# Recognition of a DprA winged helix domain by a nanobody

A proline, followed by a glycine and an asparagine, shapes a loop between two strands of the DprA winged helix domain-containing protein from Neorhizobium sp. S3-V5DH. This loop and the neighboring helices formed the site for a nanobody of 123 residues. All structures and binding effects described here were computed, not measured.

Target sequence: MVWTMDRHEDTMTALVNLLRELGTETIDMFDIGVPLVDRGFTQNEIVDAIMMLEHRRFVELIPGNRLRVLKLL

Starting nanobody sequence: QVQLQESGGGLVQAGGSLRLSCTASGRTSSIYLVGWFRQAPGKEREFVATVRWISGSTDYADSVKGRFTISRDNAKNTVYLQMNSLKPEDTAVYYCAAERVNLGNPSSYWDYWGQGTQVTVSS

Co-folded model of the target and the binder:
């Protein structure tokens, strides 16, 4: 098994690239979850990355299991 | 699974204040939004206030702006609703509700609810 200290960075990079690709201001978190789980990221890894983006004010989590992109990534 | 428990309701005179608490337990790690709703007899449940769990950003219904303040204490898994300048029309059962990040299902609203706490404002 390869050492995975950068796992959080890999998840964040994948998330940011996906948000850029989707390109909409408001995104359903299901549309984020399915492609990233398909790439082998765990649900906890993806949630942690989403929460980090909100903490840093790059996104805003809004009612209805959705997020709004606040800043260009 | 998340459990929500409200407390702090009661009877208060118009112009008075109350502070409601909502404590979350269970699988709380992905909660991102906590809110207060209320339902008066014979009326539909209505939105009161929300707070974002991580950022602390808030939103309020117009009818309570300037009078109610929502806040959170993440170390205690607790959200507060400070209600000032209470009016008889604020009389209702107040419910705490929460949303968790859900990567497995399309859009949903407010997955978890408390059982409610009664607030009665006498004229």
């Amino acid at each position: 098994m390869v050492w995975t200290m950068d796992r959080h960075e890999d998840t964040m990079t994948a998330l940011v690239n996906l948000l850029r690709e989707l390109g909409t201001e408001t995104i359903d978190m299901f549309d984020i979850g399915v492609p990233l789980v398909d790439r082998g990221f765990t649900q906890n890894e993806i949630v942690d990355a989403i929460m980090m983006l909100e903490h840093r004010r790059f996104v805003e989590l809004i009612p209805g299991n959705r997020l709004r992109v606040l800043k260009l990534l | 699974q998340v459990q929500l428990q409200e407390s702090g309701g009661g009877l208060v005179q118009a112009g008075g204040s109350l502070r409601l608490s909502c404590t979350a337990s269970g699988r709380t790690s992905s909660i991102y939004l906590v809110g207060w709703f209320r339902q008066a007899p014979g009326k539909e449940r209505e939105f009161v206030a929300t707070v974002r769990w991580i950022s602390g950003s808030t939103d309020y219904a117009d009818s309570v702006k300037g009078r109610f303040t929502i806040s959170r204490d993440n170390a205690k898994n607790t959200v507060y609703l400070q209600m000032n300048s209470l009016k008889p029309e604020d009389t209702a059962v107040y419910y705490c509700a929460a949303e968790r990040v859900n990567l497995g299902n399309p859009s949903s609203y407010w997955d978890y609810w408390g059982q409610g706490t009664q607030v009665t404002v006498s004229s």

Residues are numbered sequentially along each chain, not by an antibody scheme. Every mutation was in the binder. Each mutant was made from the running best, initially the starting nanobody, and was carried forward only if it improved on it.

1. The binder with P106L was predicted to be a far weaker hit than the running best. In CDR3, P106 had rested against target F30, and the mutant could not be placed reliably. Leucine is also hydrophobic, so the loss may have reflected proline's compact shape or its restraint on the backbone.

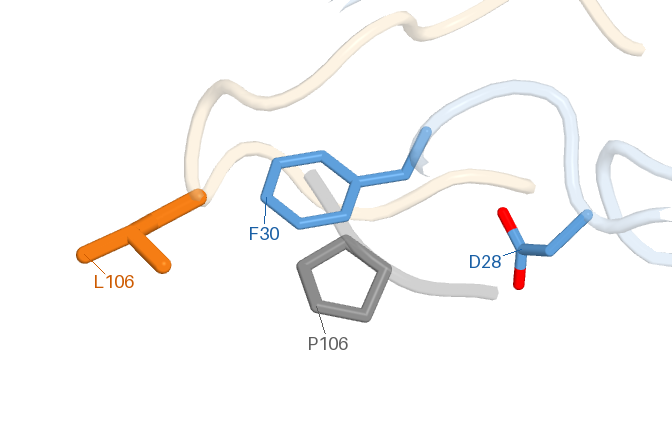
P106L laid onto the earlier pose near target D28 and F30, with the old side chain gray, the new one orange and target residues blue. Each close-up shows one of several predicted models, with close polar atoms joined by dashes; the discussion ignores those that don't recur across predictions.

2. S107Q was predicted to make the nanobody bind worse. S107, in CDR3, had hydrogen-bonded to target D28 through both backbone and side chain, whereas glutamine kept no persistent contact. Its polar group probably reached too far to replace the short hydroxyl.

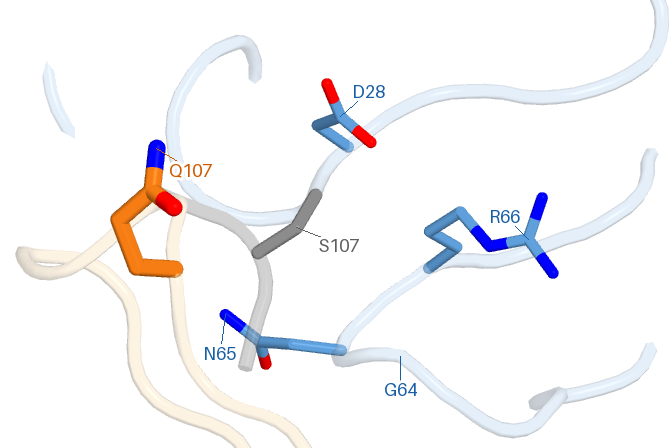
S107Q with target D28, G64, N65 and R66.

3. With Y32D/S108P, the modelled complex weakened greatly and had no dependable pose. Y32, in CDR1, had lain against target M29, M51 and L61 and hydrogen-bonded to the backbone of I62 and N65. Binder S108 had only grazed target G64 and N65. A carboxylate would suit the tyrosine's hydrophobic surroundings poorly, although the proline might also have distorted CDR3.

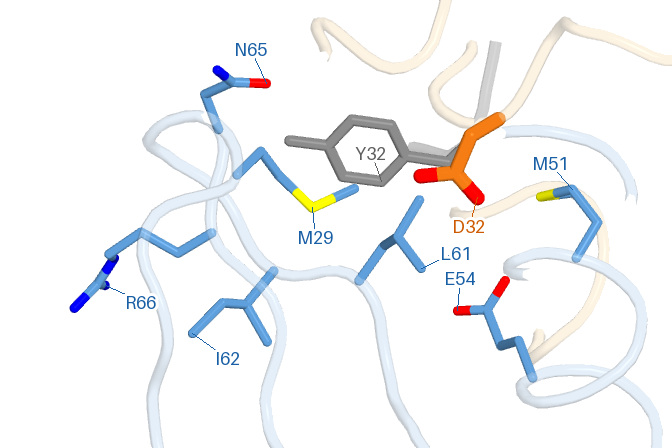
Y32D with target M29, M51, L61, I62 and N65.

4. The G104W/N105Q mutant was a stronger predicted hit and became the running best. G104 had merely brushed target F30, but tryptophan reached V37 and hydrogen-bonded to Q43. At the next CDR3 position, faint contacts gave way to a hydrogen bond from the Q105 backbone to target N65. The indole plausibly covered unused helical surface, though neither mutation was tested alone.

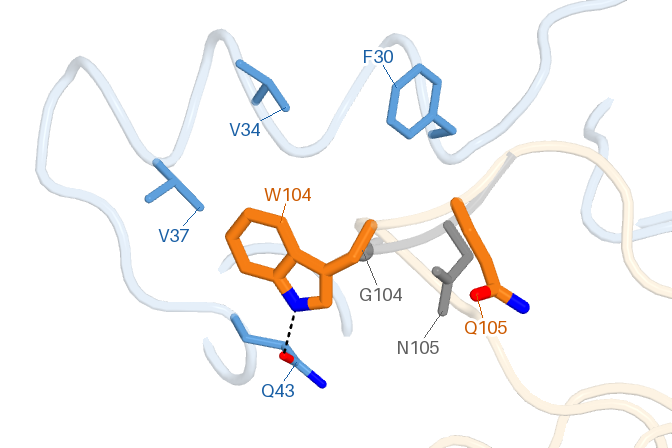
G104W/N105Q with target F30, V34, V37 and Q43.

5. V101T/L103A made predicted binding much worse, leaving the orientation of the binder uncertain. In CDR3, V101 had touched target M29 and V47, and L103 had nestled among G33, Q43, I46 and V47. One mutation put a hydroxyl against a nonpolar patch and the other removed three carbons from it, so either could have been responsible.

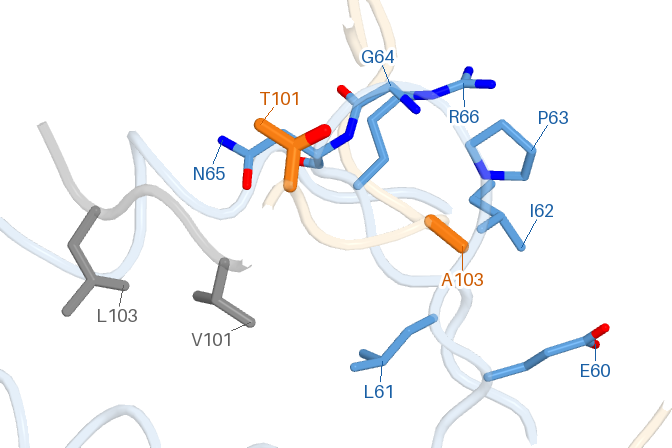
V101T/L103A laid onto the earlier pose, with target residues E60 through R66.

6. Owing to L103G/P106D, the complex was predicted to weaken sharply, and no credible pose emerged. Glycine removed the side chain that had met target I46 and V47, while aspartate put a charge where proline had met F30. Both mutations may also have loosened CDR3.

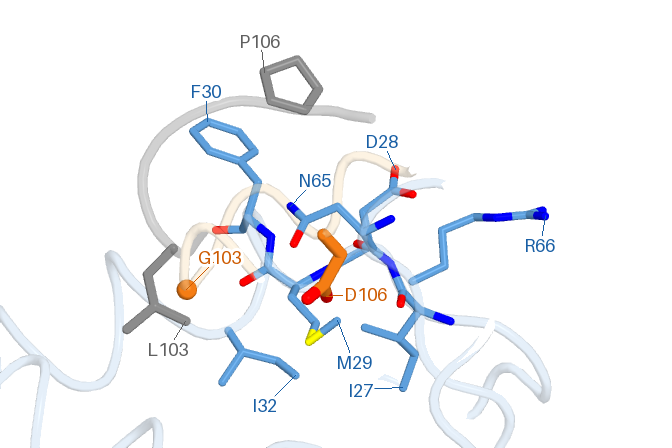
L103G/P106D laid onto the earlier pose, with target D28, M29, F30 and I32.

7. The binder carrying E99Y/P106Y was computed to be a much weaker hit, without a well-defined placement. E99, in CDR3, had lain against target P63 and hydrogen-bonded to the backbone of G64 and N65. A carboxylate is well suited to backbone NH groups, and tyrosine probably could not substitute. However, the mutant also lacked P106, whose replacement alone had been costly.

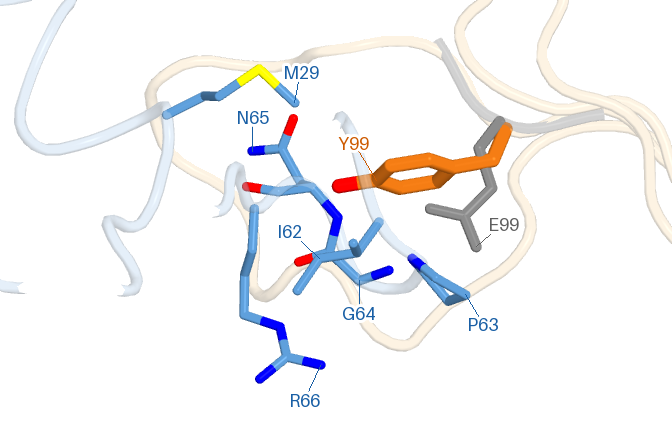
E99Y laid onto the earlier pose, with target P63, G64 and N65.

8. R52Y/S107T was expected to make the nanobody bind far worse. In the running best, R52 of CDR2 formed salt bridges with target E54 and E60 and a hydrogen bond to the L61 backbone. Tyrosine traded these for packing against L61, I62 and P63. Threonine lost the hydrogen bond that S107 by then made to the target G64 backbone, and binder Y32 parted from M29 and M51. The added packing apparently could not offset these losses.

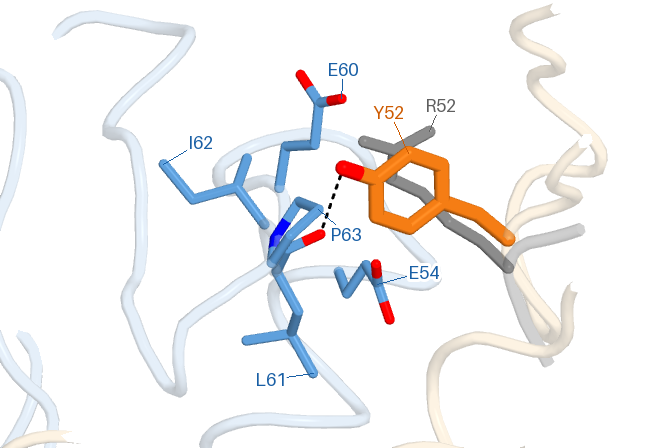
R52Y with target E54, E60, L61, I62 and P63.

9. With R52G/N102T, the predicted complex weakened markedly. G52 made no lasting contact, while T102, in CDR3, kept its backbone hydrogen bond to target N65 and added packing there. The loss of arginine's charge pairing was the more evident explanation, but the threonine could have contributed.

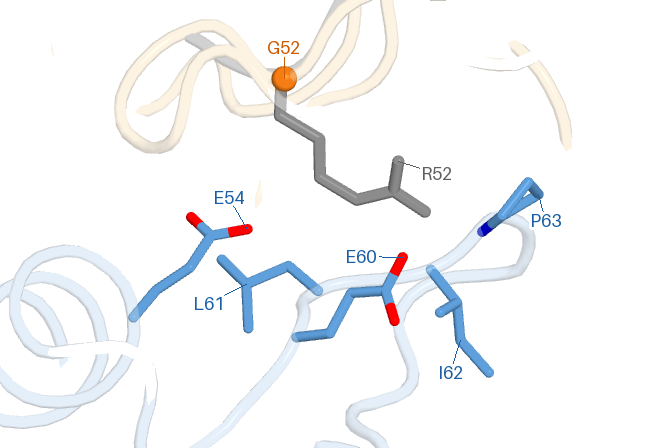
R52G with target E54, E60, L61 and P63.

10. The Y32T/E99H mutant was predicted to be a far weaker hit and could not be positioned with confidence. Both original side chains had hydrogen-bonded to the target backbone between I62 and N65. Threonine lacked tyrosine's reach and histidine lacked glutamate's negative charge, so this loop probably lost two partners at once.

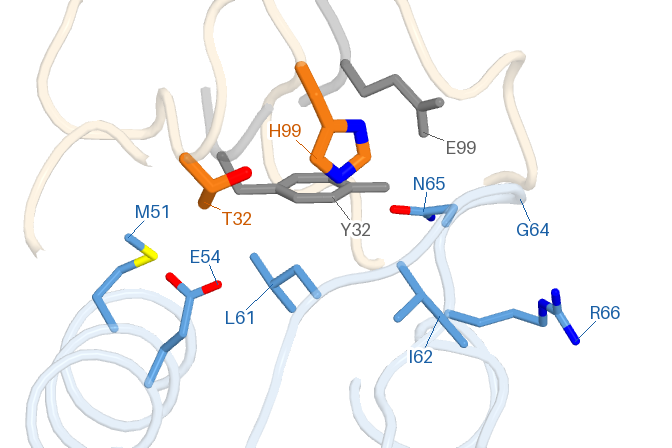
Y32T/E99H with target M51, L61, I62, G64 and N65.

11. N102V made the nanobody bind worse in the model. The backbone hydrogen bond to target N65 survived, so the contacts did not explain the decline. A side chain branched at the β-carbon may have been less compatible with the shape of CDR3.

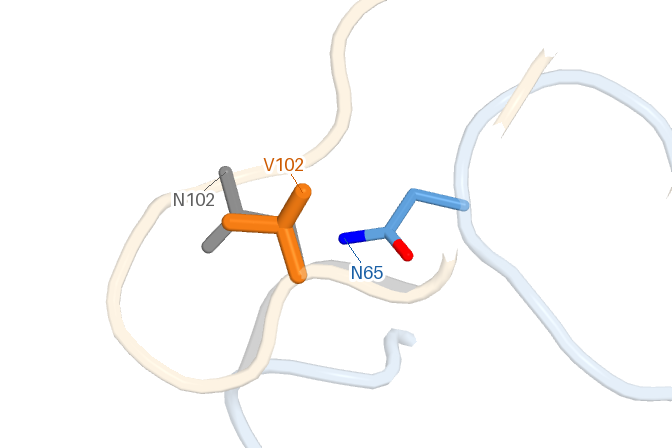
N102V with target N65.

12. Owing to Y32Q, the computed complex weakened greatly. Glutamine still touched target M51 and L61, but lost M29 and the hydrogen bonds to the I62 and N65 backbone. The pose shifted, and binder V101 left target V47. A flexible amide evidently could not stand in for a hydroxyl held on a rigid ring.

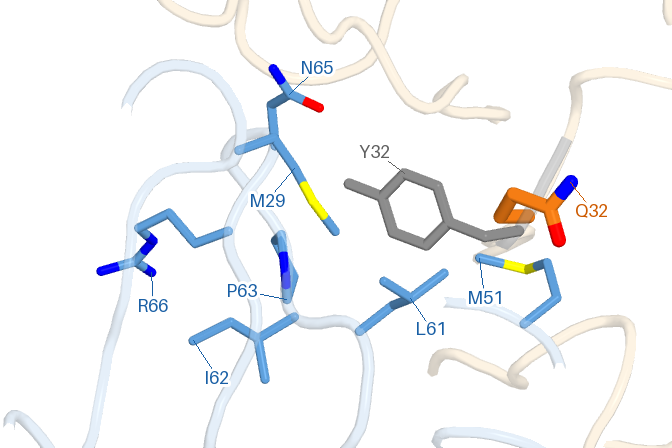
Y32Q with target M29, M51, L61, I62 and N65.

13. The binder with L33R/L103M was a much weaker predicted hit, and its pose was unresolved. L33, in CDR1, had leaned against target P63, a nonpolar ring that offers a charged group no partner. Methionine preserved hydrophobicity at binder position 103 but lacked leucine's branched shape. The two effects could not be separated.

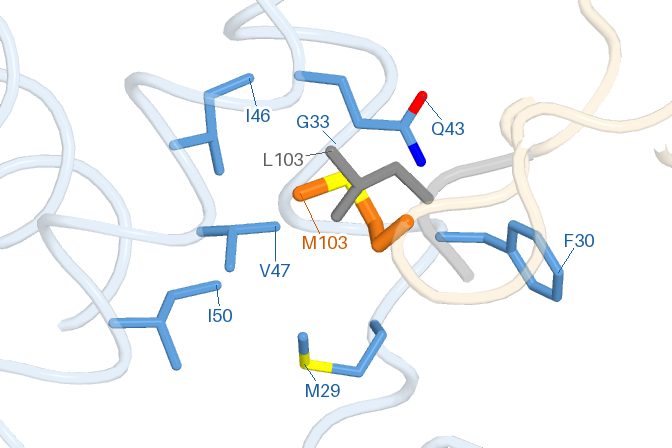
L103M with target M29, G33, Q43, I46 and V47.

14. I31V/R52H was predicted to make binding worse. Either residue at CDR1 position 31 only skimmed target M51. H52 hydrogen-bonded to target E54 and the L61 backbone, but both salt bridges disappeared. The retained polar contacts may explain why this mutant suffered less than those carrying tyrosine or glycine here, although the accompanying mutations differed.

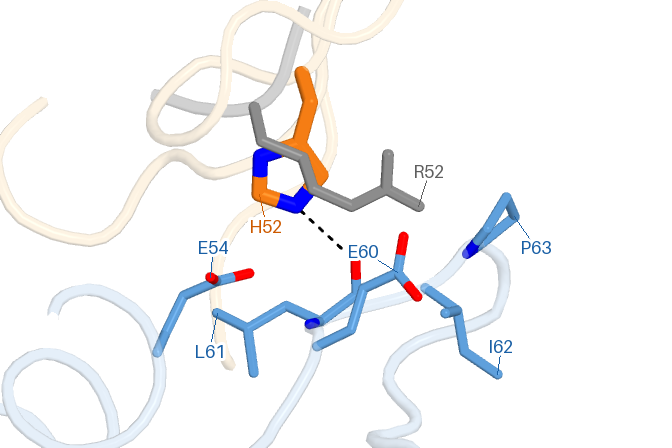
R52H with target E54, E60 and L61.

15. With Y32I, the complex was predicted to weaken severely. Like glutamine, isoleucine kept target M51 and L61 but lost M29 and both hydrogen bonds. New contacts elsewhere, including binder L33 with target I62, did not compensate. The position therefore seemed to need tyrosine's combination of reach, ring and hydroxyl.

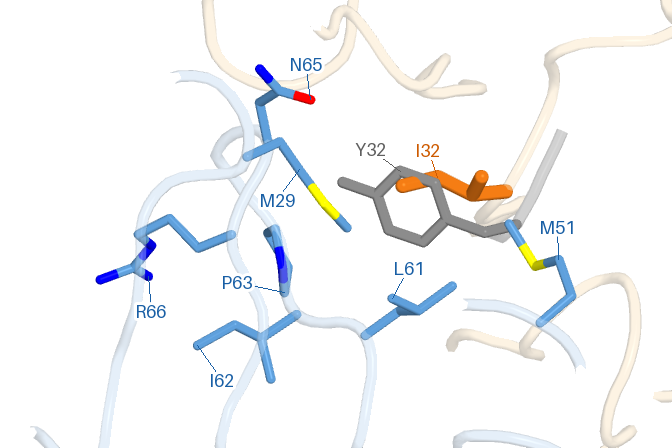
Y32I with target M29, M51, L61, I62 and N65.

16. The N102L/Q105V mutant was computed to be a far weaker hit and yielded no trustworthy pose. Both original residues had hydrogen-bonded to target N65 through their backbones. Such bonds depend on loop geometry, which the two hydrophobic replacements may have disturbed.

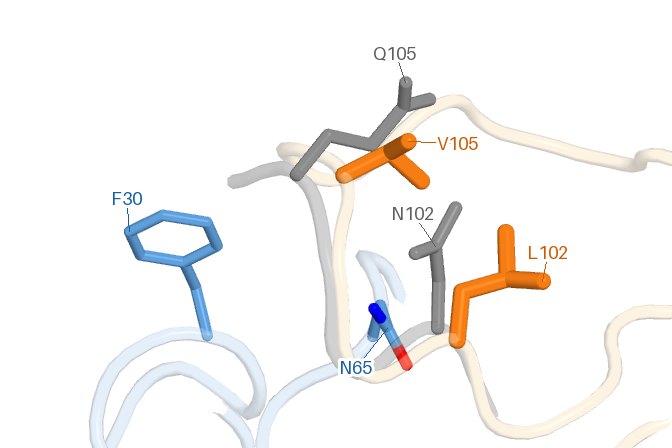
N102L/Q105V with target F30 and N65.

17. Q105D made predicted binding much worse. The backbone hydrogen bond to target N65 vanished, leaving only glancing contact with F30 and N65. Binder S108 gained contact with N65, while binder S55 lost target E54. The new charge may have been unwelcome near target D28, which the original asparagine had grazed.

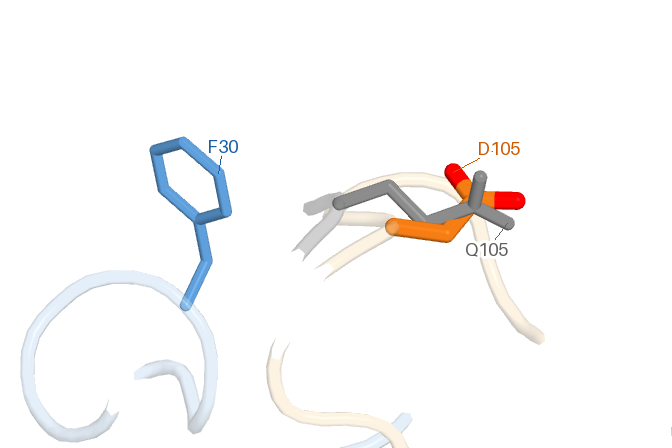
Q105D with target F30.

18. Owing to S55T, the modelled complex strengthened, and this mutant became the running best. In CDR2, serine had touched only target E54, whereas threonine also reached R57. The extra methyl group plausibly extended the packing while preserving a hydroxyl among charged neighbors. The gain came even though binder Y32 lost contact with target M51.

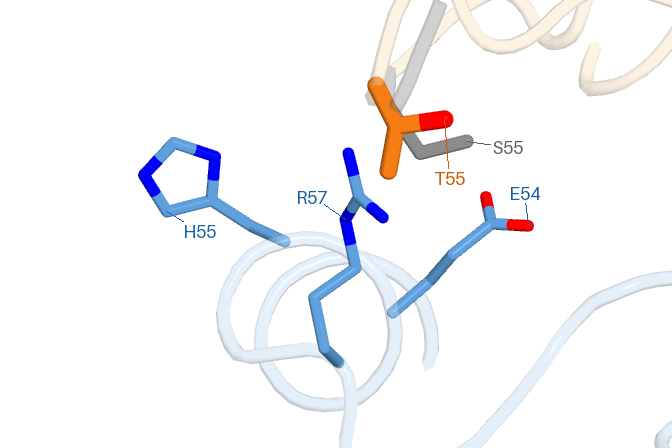
S55T with target E54, H55 and R57.

19. The binder with L33I/Y109D was predicted to be a stronger hit and was carried forward. I33 met target P63 as leucine had. In CDR3, D109 gave up tyrosine's contacts with P63 and G64, and binder W110 now lay against P63. Binder R52 lost its salt bridge to target E54. A better fit around the proline was possible, but the contacts did not clearly explain the gain, and neither mutation was isolated.

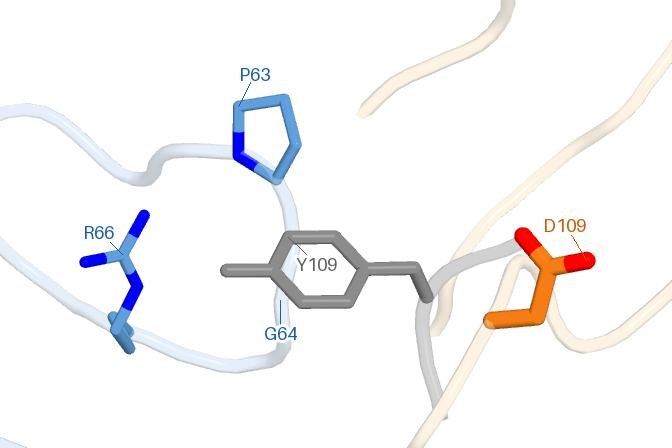
Y109D with target P63, G64 and R66.

The best design overall carried L33I/S55T/G104W/N105Q/Y109D. It was predicted to bind far better than the starting nanobody, with a confidently modelled interface.

Final nanobody sequence: QVQLQESGGGLVQAGGSLRLSCTASGRTSSIYIVGWFRQAPGKEREFVATVRWITGSTDYADSVKGRFTISRDNAKNTVYLQMNSLKPEDTAVYYCAAERVNLWQPSSDWDYWGQGTQVTVSS

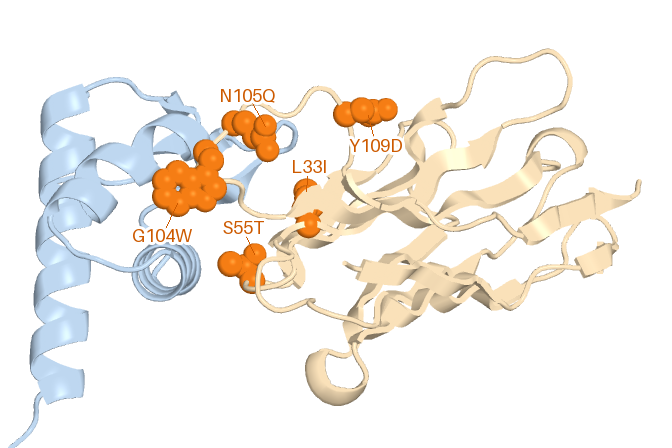
The final complex, with the target pale blue, the binder pale orange and the side chains that differ from the start as orange spheres.

Against the target's I62–N65 loop, the predictions favored precisely placed hydrogen bonds surrounded by nonpolar packing. Binder Y32 had the clearest support, bonding to the loop backbone while touching target M29 and L61. Binder E99 supplied further backbone bonds, and I33 and W110 lay against target P63. Nearby, the predictions favored arginine at binder position 52, paired with target E60, and threonine at 55, against E54 and R57.

On the helical face, they favored hydrophobic side chains: binder V101 and L103 around target V47, W104 over V34 and V37, and P106 against F30. N102, Q105 and S107 were best kept, possibly because they supported the shape of CDR3. The evidence for binder positions 33, 52, 99, 101, 103, 104 and 109 came only from paired mutations and was less specific.

The predictions disfavored replacing Y32 or P106, removing the charge at 52, shrinking L103, and introducing valine at 102, aspartate at 105 or glutamine at 107. They favored retaining the hydrogen bonds to the target loop while extending the packing at the edges of the site.